The target is the tRNA threonylcarbamoyladenosine biosynthesis protein TsaE from Gammaproteobacteria.

Target sequence: MKHEACLKNEGETIRFGMILGESLLGGGRVYIKGSLGAGKTTLCRGVLRTFGFFGAVKSPTFTLIEPYELSSGTIYHFDLYRLTDPDELEYIGLDEYFQHGNLCLVEWPEQAGQKLPAADLEIELILKEKARRIILKPKSSKGEDICNSALNSWLKNRRHSERKTFCEYEES

Starting antibody Fv, with heavy (HC) and light (LC) chains each numbered sequentially: VH: QVQLVQSGAEVKKPGASVKVSCKAFGYTFTSYFLHWVRQAPGQGLEWVGWINPNKGKAKYAQKFQGRVTMTRDTSISTAYMELSRLRSDDTAVYYCARLKRRPLKLWLDVWGQGTMVTVSS VL: DIQMTQSPSSVSASVGDRVTIACRASQDIRRYLNWYQQRPGKAPQLLIYAASNLESGVPSRFSGSGSGTDFTLTINSLQPEDFATYYCQQSVGTQVTFGGGTKLEIK

Predicted complex (target, then binder):
């Protein structure tokens, strides 16, 4: 099963994030991979808009974690880019953040080695000229539900000519 | 009652080593990181490092790298800080302190009573 | 390394006065800042965590504010037992840095 979509611009990345956020209102563990500038934080901004946060969203590269304690749920946004020692995660007590019902959005999860708990959903963003290819990899039954719901909603909200699952520029 | 009890005062000559102990009571020793912080007479607080008692891994402030070793014995819930090649400016009260963790809220909630280490010729 | 600068280094005040102590970080630490009180001859004790949250048992005359790089501790009606030295401490990452301290002396 191919769980992917083409995001033509920043606006589409935000819209996909908003749709994904609707499937995340019960919490979850979402790990987001991609090179610098691939749109990871833009995707997170979309998710946070669905939870009711409309302020500026910056990746917490220096502080590691940014909390969003909203009436719709508690979200922790991680940026592990600068993590040089995975034992720093033990220092902050990761299990406090990954409690049931919380949403954890983790950028640069690969920096943690094996210190992160298992994901529900892994996401990879791949830069294709001005577009992004987003790949969703469910890792749990909850992750499969999130993935299917988000992709169905994304396809339902597009015009027929816009329903391609691949980035057209990938072949050019 | 959660408590950290430290070993008694030490008087040392320059060039010697000192090993200060910190025994934990009233909580699961391996569940909390321990910090060491010192205070020279009339001076402010200076971080020395921390130890993860569960794994024995430690991290030291740059100033002390190469002179400090932090260890623990989980069977007696005791952490140790050893400082070698002592100098007169190592004269200080040495505190152990427990790291309390809540999401985004990290602080030193329980402190030992302090151990005076005096380095004099 | 994150540098923490406290000001003033000492202050004299009378019982009942309002006292404000400043702490500045060399870079943005958001709200990851704690305040400790150290009475003479005693170990430090937590006063405020995460910039503005009072620890259990701390009198309401104490308050903390600020975010980013600039933080303040305020005592709204100085009492005799508030004679102490106050330290700010950043809690970003796994390294700890204290401010230089502010000694509060009662006139």
């Amino acid at each position: 099963m191919k769980h992917e979509a083409c995001l033509k611009n920043e606006g589409e990345t935000i819209r996909f994030g908003m749709i994904l956020g609707e499937s995340l209102l019960g919490g979850g563990r979402v790990y987001i991979k991609g090179s610098l500038g691939a749109g990871k934080t833009t995707l997170c901004r979309g998710v946070l808009r669905t939870f009711g946060f409309f302020g500026a969203v910056k990746s917490p590269t220096f502080t590691l974690i940014e909390p969003y304690e909203l009436s719709s749920g508690t979200i922790y946004h991680f940026d592990l880019y600068r993590l040089t020692d995975p034992d720093e995660l033990e220092y902050i007590g990761l299990d406090e953040y990954f409690q049931h019902g919380n949403l954890c959005l983790v950028e640069w999860p690969e920096q943690a080695g094996q210190k992160l708990p298992a994901a529900d959903l892994e996401i990879e963003l791949i830069l294709k000229e001005k577009a992004r290819r987003i790949i969703l990899k469910p890792k749990s039954s909850k992750g499969e539900d999130i993935c299917n719901s988000a992709l169905n909603s994304w396809l339902k909200n597009r015009r027929h000519s816009e329903r391609k699952t691949f980035c057209e520029y990938e072949e050019s | 009652q959660v408590q950290l009890v430290q070993s008694g005062a030490e008087v040392k000559k320059p060039g010697a080593s000192v090993k200060v102990s910190c025994k934990a009571f009233g909580y699961t020793f391996t569940s909390y990181f321990l910090h060491w912080v010192r205070q020279a007479p009339g001076q402010g607080l200076e971080w020395v490092g921390w130890i993860n008692p569960n794994k024995g891994k430690a991290k030291y402030a740059q100033k002390f790298q190469g002179r400090v070793t932090m260890t623990r014995d989980t069977s007696i819930s005791t952490a140790y800080m050893e400082l070698s090649r002592l100098r007169s400016d190592d004269t200080a009260v040495y505190y152990c302190a427990r790291l309390k963790r809540r999401p985004l809220k990290l602080w030193l909630d329980v402190w030992g009573q302090g151990t005076m280490v005096t380095v004099s010729s | 390394d994150i540098q923490m600068t406290q000001s003033p280094s000492s202050v004299s005040a009378s019982v009942g006065d309002r006292v404000t102590i400043a702490c500045r970080a060399s870079q943005d630490i958001r709200r990851y800042l704690n305040w400790y009180q150290q009475r003479p001859g005693k170990a430090p004790q937590l006063l405020i965590y995460a910039a503005s949250n009072l620890e259990s048992g701390v009198p309401s005359r104490f308050s903390g504010s600020g975010s980013g790089t600039d933080f303040t501790l305020t005592i709204n009606s100085l009492q005799p037992e508030d004679f102490a030295t106050y330290y700010c401490q950043q809690s970003v990452g796994t390294q700890v840095t204290f401010g230089g301290g502010t000694k509060l002396e009662i006139k």

All structures and binding effects here come from computed models of the complex, and none has been measured.

The first variant is HC L106→I, which one would expect to bind about as tightly as the starting design. In CDR-H3, the leucine rests against target Y91 and I92, while isoleucine reaches only I92. The smaller hydrophobic footprint seems tolerable but brings no advantage, so the start remains the current lead.

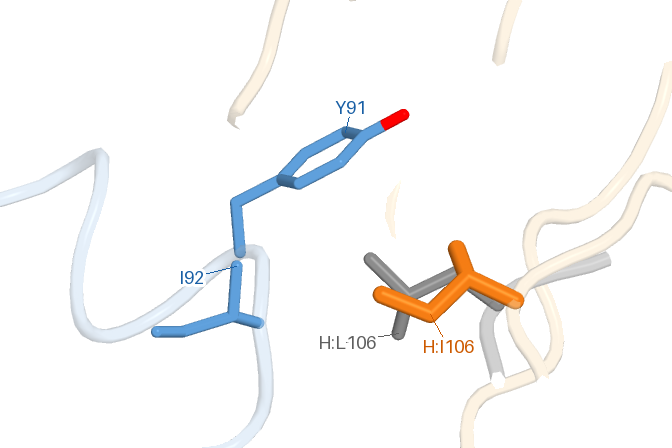
HC L106→I beside target Y91 and I92, with the old side chain gray, the new one orange and target residues blue. Dashes in these pictures mark polar contacts in a single prediction; some don't hold up in repeat predictions, and the text doesn't count them.

HC F33→K + LC G93→Y is expected to weaken binding severely. HC F33 in CDR-H1 lies against target E90 and Y91, and LC G93 in CDR-L3 only grazes Y91. The variant cannot be placed reliably on the target, so its contacts are unknown. Putting a charge at an aromatic contact could be responsible, as could crowding a ring into a glycine's space.

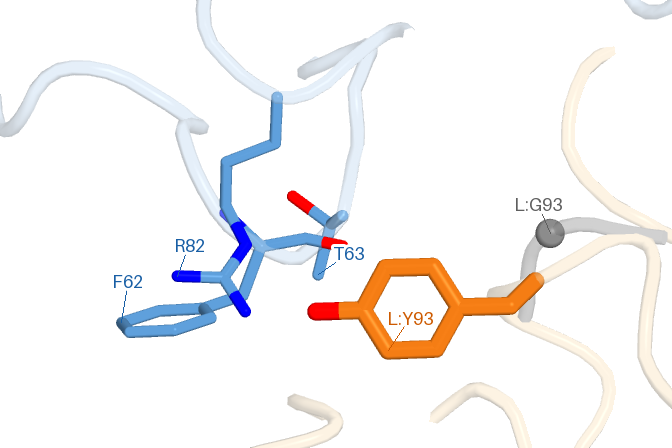
LC G93→Y with target F62, T63 and R82.

With HC R101→W, predicted affinity falls far below that of the current lead. This CDR-H3 arginine hydrogen-bonds to the backbone of target E90 and lies along I92 and G93. Tryptophan gives no trustworthy complex, perhaps because a rigid indole cannot reproduce arginine's flexible reach to that backbone.

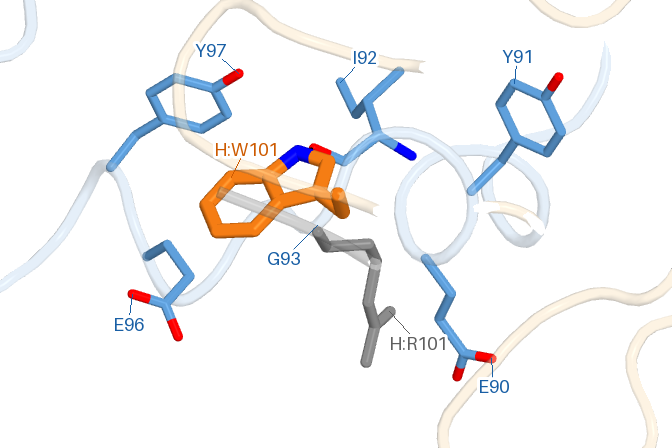
HC R101→W with target E90 to G93, E96 and Y97.

After HC N52→R, the modelled interface is plausibly as stable as before. The CDR-H2 asparagine hydrogen-bonds to target E90, whereas arginine forms salt bridges with D87 and E90. It also comes close to target K115, and that repulsion may offset the gain. The current lead keeps its asparagine.

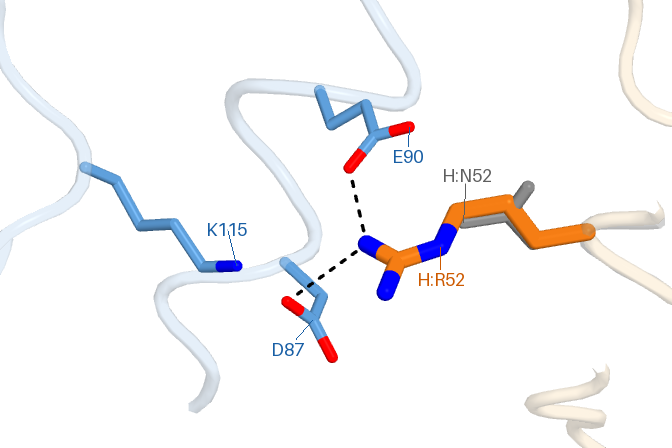
HC N52→R with target D87, E90 and K115.

One would expect HC W50→M + HC R101→Y to bind much more weakly than the current lead. HC W50 in CDR-H2 is part of the group surrounding target Y91, and HC R101 holds the neighbouring backbone. No dependable binding mode emerges for the variant. Methionine lacks the broad aromatic face and tyrosine lacks the guanidinium group, so either replacement could be at fault.

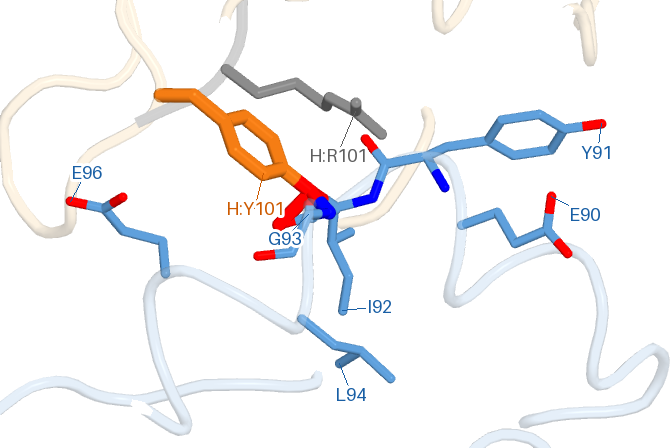
HC R101→Y with target E90 to L94 and E96.

HC S31→D + HC N54→K is expected to leave binding about as it is. These positions, in CDR-H1 and CDR-H2, make no persistent contact with the target before or after replacement. The new charges apparently find no partners, and neither is carried forward.

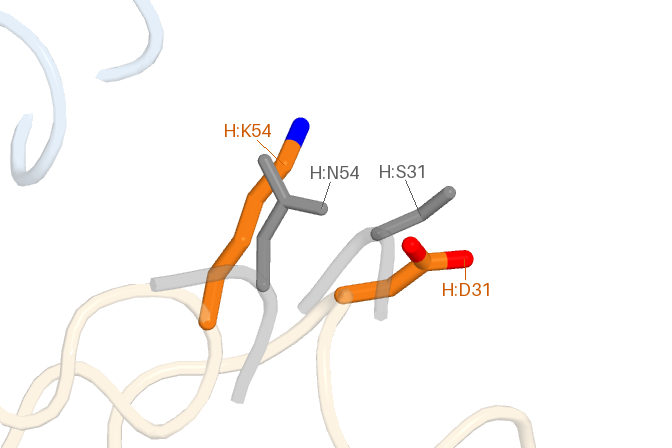
HC S31→D and HC N54→K, with no target residue near enough to draw.

For HC R101→P + HC P103→I, computed affinity drops sharply relative to the current lead. Proline at HC 101 cannot donate the arginine's hydrogen bond, and the replacement at HC 103 removes a ring that nestles against target Y76, E96 and Y97. Relocating a proline may also reshape CDR-H3, though the predicted complex is too uncertain to show this.

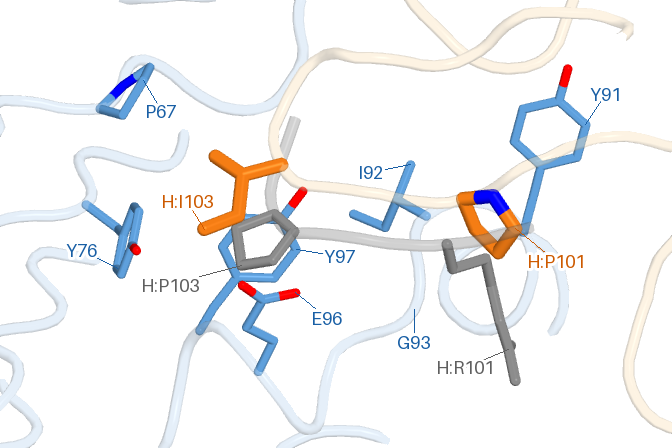
HC R101→P and HC P103→I with target residues including Y76, I92, G93, E96 and Y97.

After LC T94→S, the modelled interface is plausibly more stable. The CDR-L3 threonine sits against target E88 and Y91. Serine keeps the Y91 contact and hydrogen-bonds to E88 through both backbone and side chain, so losing the methyl group may allow a better approach to the carboxylate. Elsewhere, HC L104 loses touch with target Y76, and LC Y32 loses its hydrogen bond to the target I65 backbone. This variant becomes the current lead.

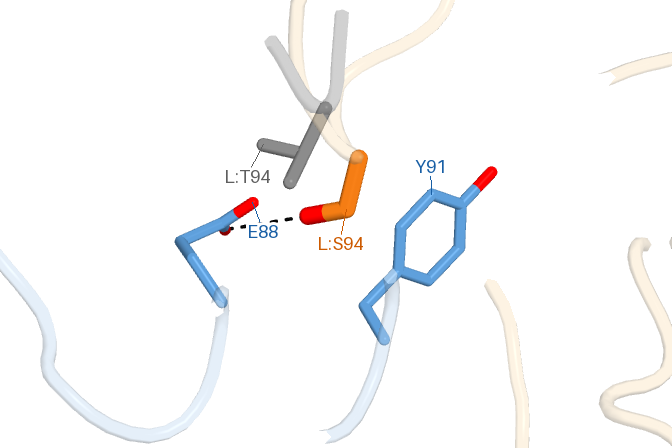
LC T94→S with target E88 and Y91.

One would expect HC R101→K + LC S94→T to bind more weakly than this new lead. Lysine preserves the arginine's hydrogen bonds to the backbone of target E90 and Y91, but no longer lies along I92 and G93. Threonine still hydrogen-bonds to target E88, though not through its backbone. Since the LC replacement undoes the previous gain, the lysine's share of the decline is unclear.

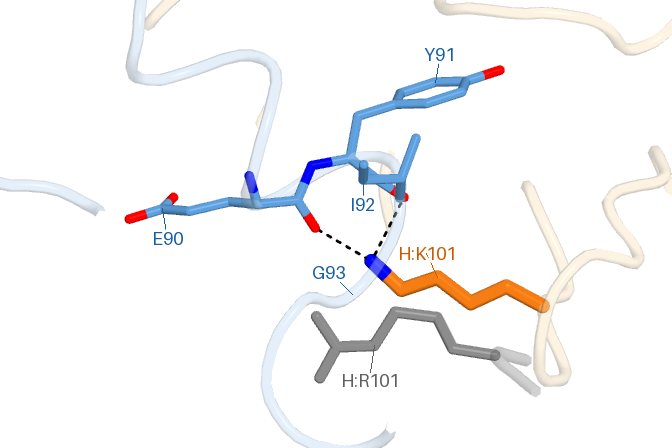
HC R101→K with target E90, Y91, I92 and G93.

HC R101→W + LC G93→N is expected to weaken binding greatly. The arginine that grips target E90 to G93 is gone, along with a glycine that only brushes E88 and Y91, and no reliable complex results. The same tryptophan was very damaging by itself in the starting design, so it probably suffices here, and we learn little about the asparagine.

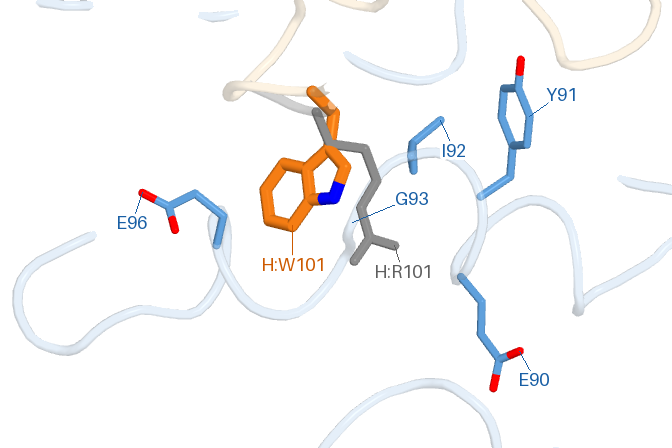
HC R101→W with target E90 to G93 and E96.

With HC L106→I + HC W107→F, predicted affinity rises above that of the current lead, and both replacements are kept. Isoleucine again touches target I92 without Y91, and neither aromatic residue at HC 107 contacts the target consistently. Other contacts shift: HC R102 meets target E96, LC I2 meets F62, and LC R30 hydrogen-bonds to the K58 backbone. Meanwhile, HC K59 loses its salt bridge to target E88, and HC L104 lets go of I65 and Y97.

This trade does not clearly explain the gain. HC L106→I alone was neutral, which hints that the smaller ring helps CDR-H3 settle differently, but that comparison used an earlier lead and HC W107→F is not isolated.

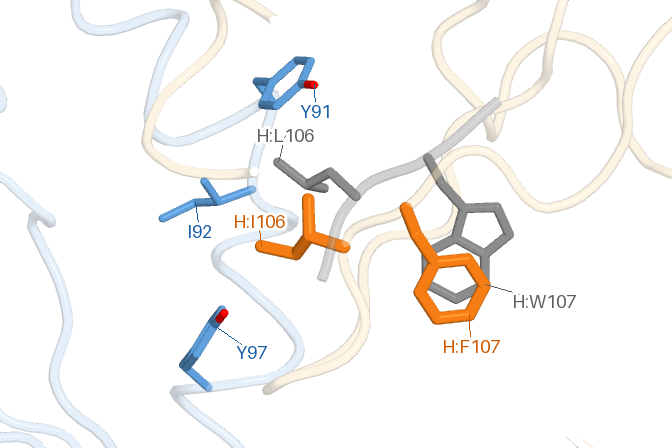
HC L106→I and HC W107→F with target Y91, I92 and Y97.

After HC K55→A + HC L104→G, the predicted interface is plausibly more stable again, making this the current lead. HC K55 in CDR-H2 forms a salt bridge with target E90 but sits near K115, and alanine gives up both the attraction and the repulsion. In CDR-H3, glycine sacrifices the leucine's contact with target P67 and restores the backbone hydrogen bond to Y97. HC K59 also regains its salt bridge to target E88, and LC S94 its backbone hydrogen bond to that residue. Charge relief, a more adaptable loop or both could account for the result.

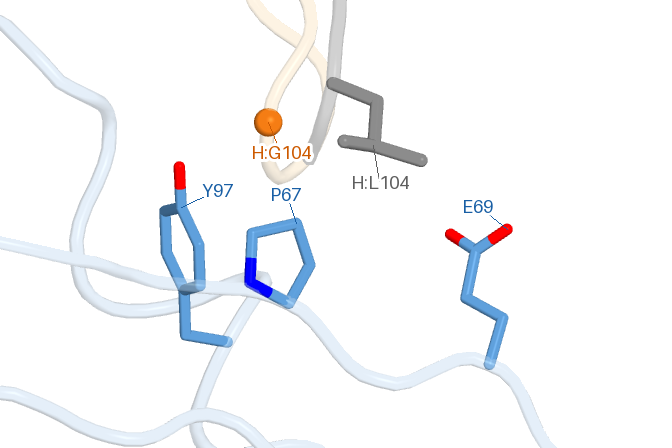
HC L104→G with target P67, E69 and Y97.

One would expect HC K59→V + LC Y32→G to bind far more weakly than the current lead. The CDR-H2 lysine pairs with target D85 and E88, while the CDR-L1 tyrosine leans on T63 and hydrogen-bonds to the I65 backbone. Neither new residue holds a contact, so separate parts of the interface lose support at once. A new salt bridge from HC K105 to target E69 appears insufficient to compensate.

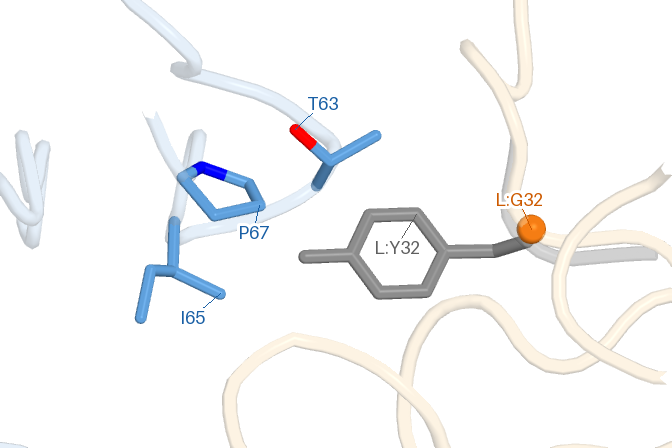
LC Y32→G with target T63, I65 and P67.

LC D28→Q + LC V96→F is expected to weaken binding substantially. LC 28 in CDR-L1 only skims the target near T63, and LC 96 in CDR-L3 only skims Y91, both before and after. The clear losses are on the other chain, where HC N52 drops its hydrogen bond to target E90 and both HC R101 and HC I106 come off I92. A bulky phenylalanine near the junction of the chains may displace the HC loops, although a role for the lost aspartate cannot be excluded.

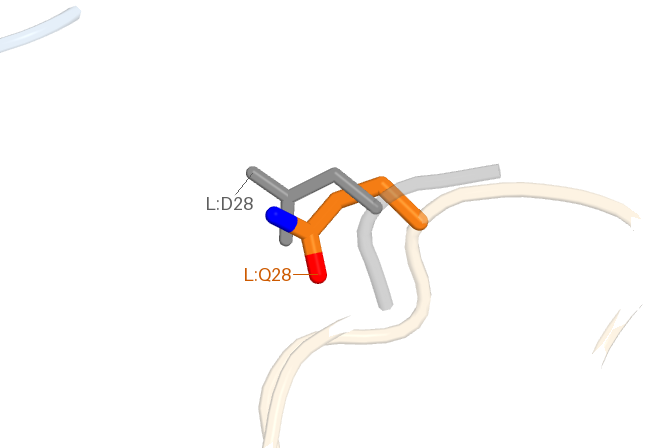
LC D28→Q, with no target residue near enough to draw.

For HC P103→I + LC I29→S, computed affinity is much lower than that of the current lead. Isoleucine at HC 103 keeps target Y76 and Y97 but loses E96, and the salt bridge from HC K59 to target E88 disappears. LC 29 has only marginal contact with target F62 and T63 either way. These changes seem modest for so large a drop, so the proline or the original LC isoleucine may matter mainly for loop shape.

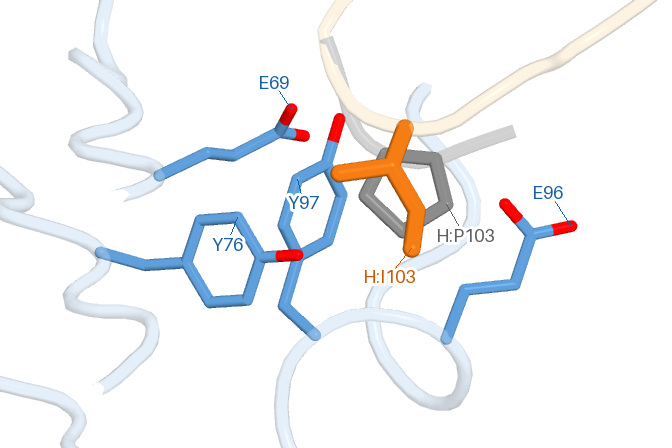
HC P103→I with target E69, Y76, E96 and Y97.

The best design overall carries HC K55→A + HC L104→G + HC L106→I + HC W107→F + LC T94→S. It is predicted to bind far better than the start, with a confidently modelled interface.

Final sequence: VH: QVQLVQSGAEVKKPGASVKVSCKAFGYTFTSYFLHWVRQAPGQGLEWVGWINPNAGKAKYAQKFQGRVTMTRDTSISTAYMELSRLRSDDTAVYYCARLKRRPGKIFLDVWGQGTMVTVSS VL: DIQMTQSPSSVSASVGDRVTIACRASQDIRRYLNWYQQRPGKAPQLLIYAASNLESGVPSRFSGSGSGTDFTLTINSLQPEDFATYYCQQSVGSQVTFGGGTKLEIK

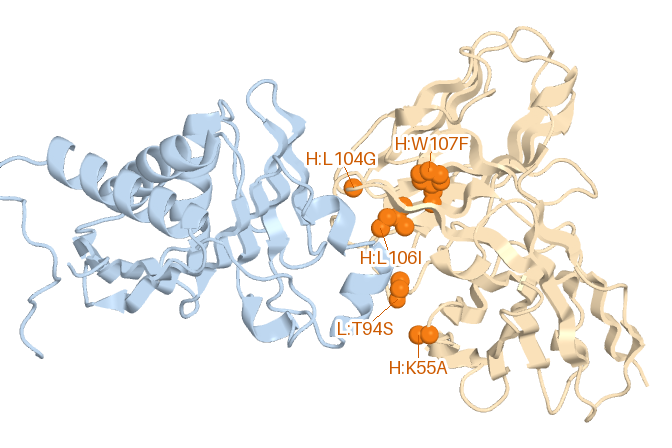
The final complex, with the target pale blue, the binder pale orange and side chains that differ from the start as orange spheres.

For this target, the predictions favor a binder that surrounds Y91 and I92 with aromatic and aliphatic side chains, here HC F33, H35, W50, L99 and I106. They favor arginine at HC 101 to hold the adjoining backbone, as every variant replacing it fares worse. Further along CDR-H3, HC P103 fits against target Y76, E96 and Y97, and glycine suffices at HC 104, whose backbone makes the contact.

The acidic target residues D85, D87, E88 and E90 are best met in the models by lysines at HC 57 and 59 and small hydrogen-bonding residues at HC 52 and LC 94. Positive charge near target K115 shows no clear benefit. Across the site, LC R30 pairs with target E66, while LC Y32 and V92 supply aromatic and aliphatic contact around F62 and T63.

The predictions argue most directly against tryptophan at HC 101. On the less certain evidence of paired replacements, they also discourage adding bulk at LC 93 or 96, removing the aromatics at HC 33, HC 50 or LC 32, losing the charge at HC 59, and disturbing HC P103 or LC I29.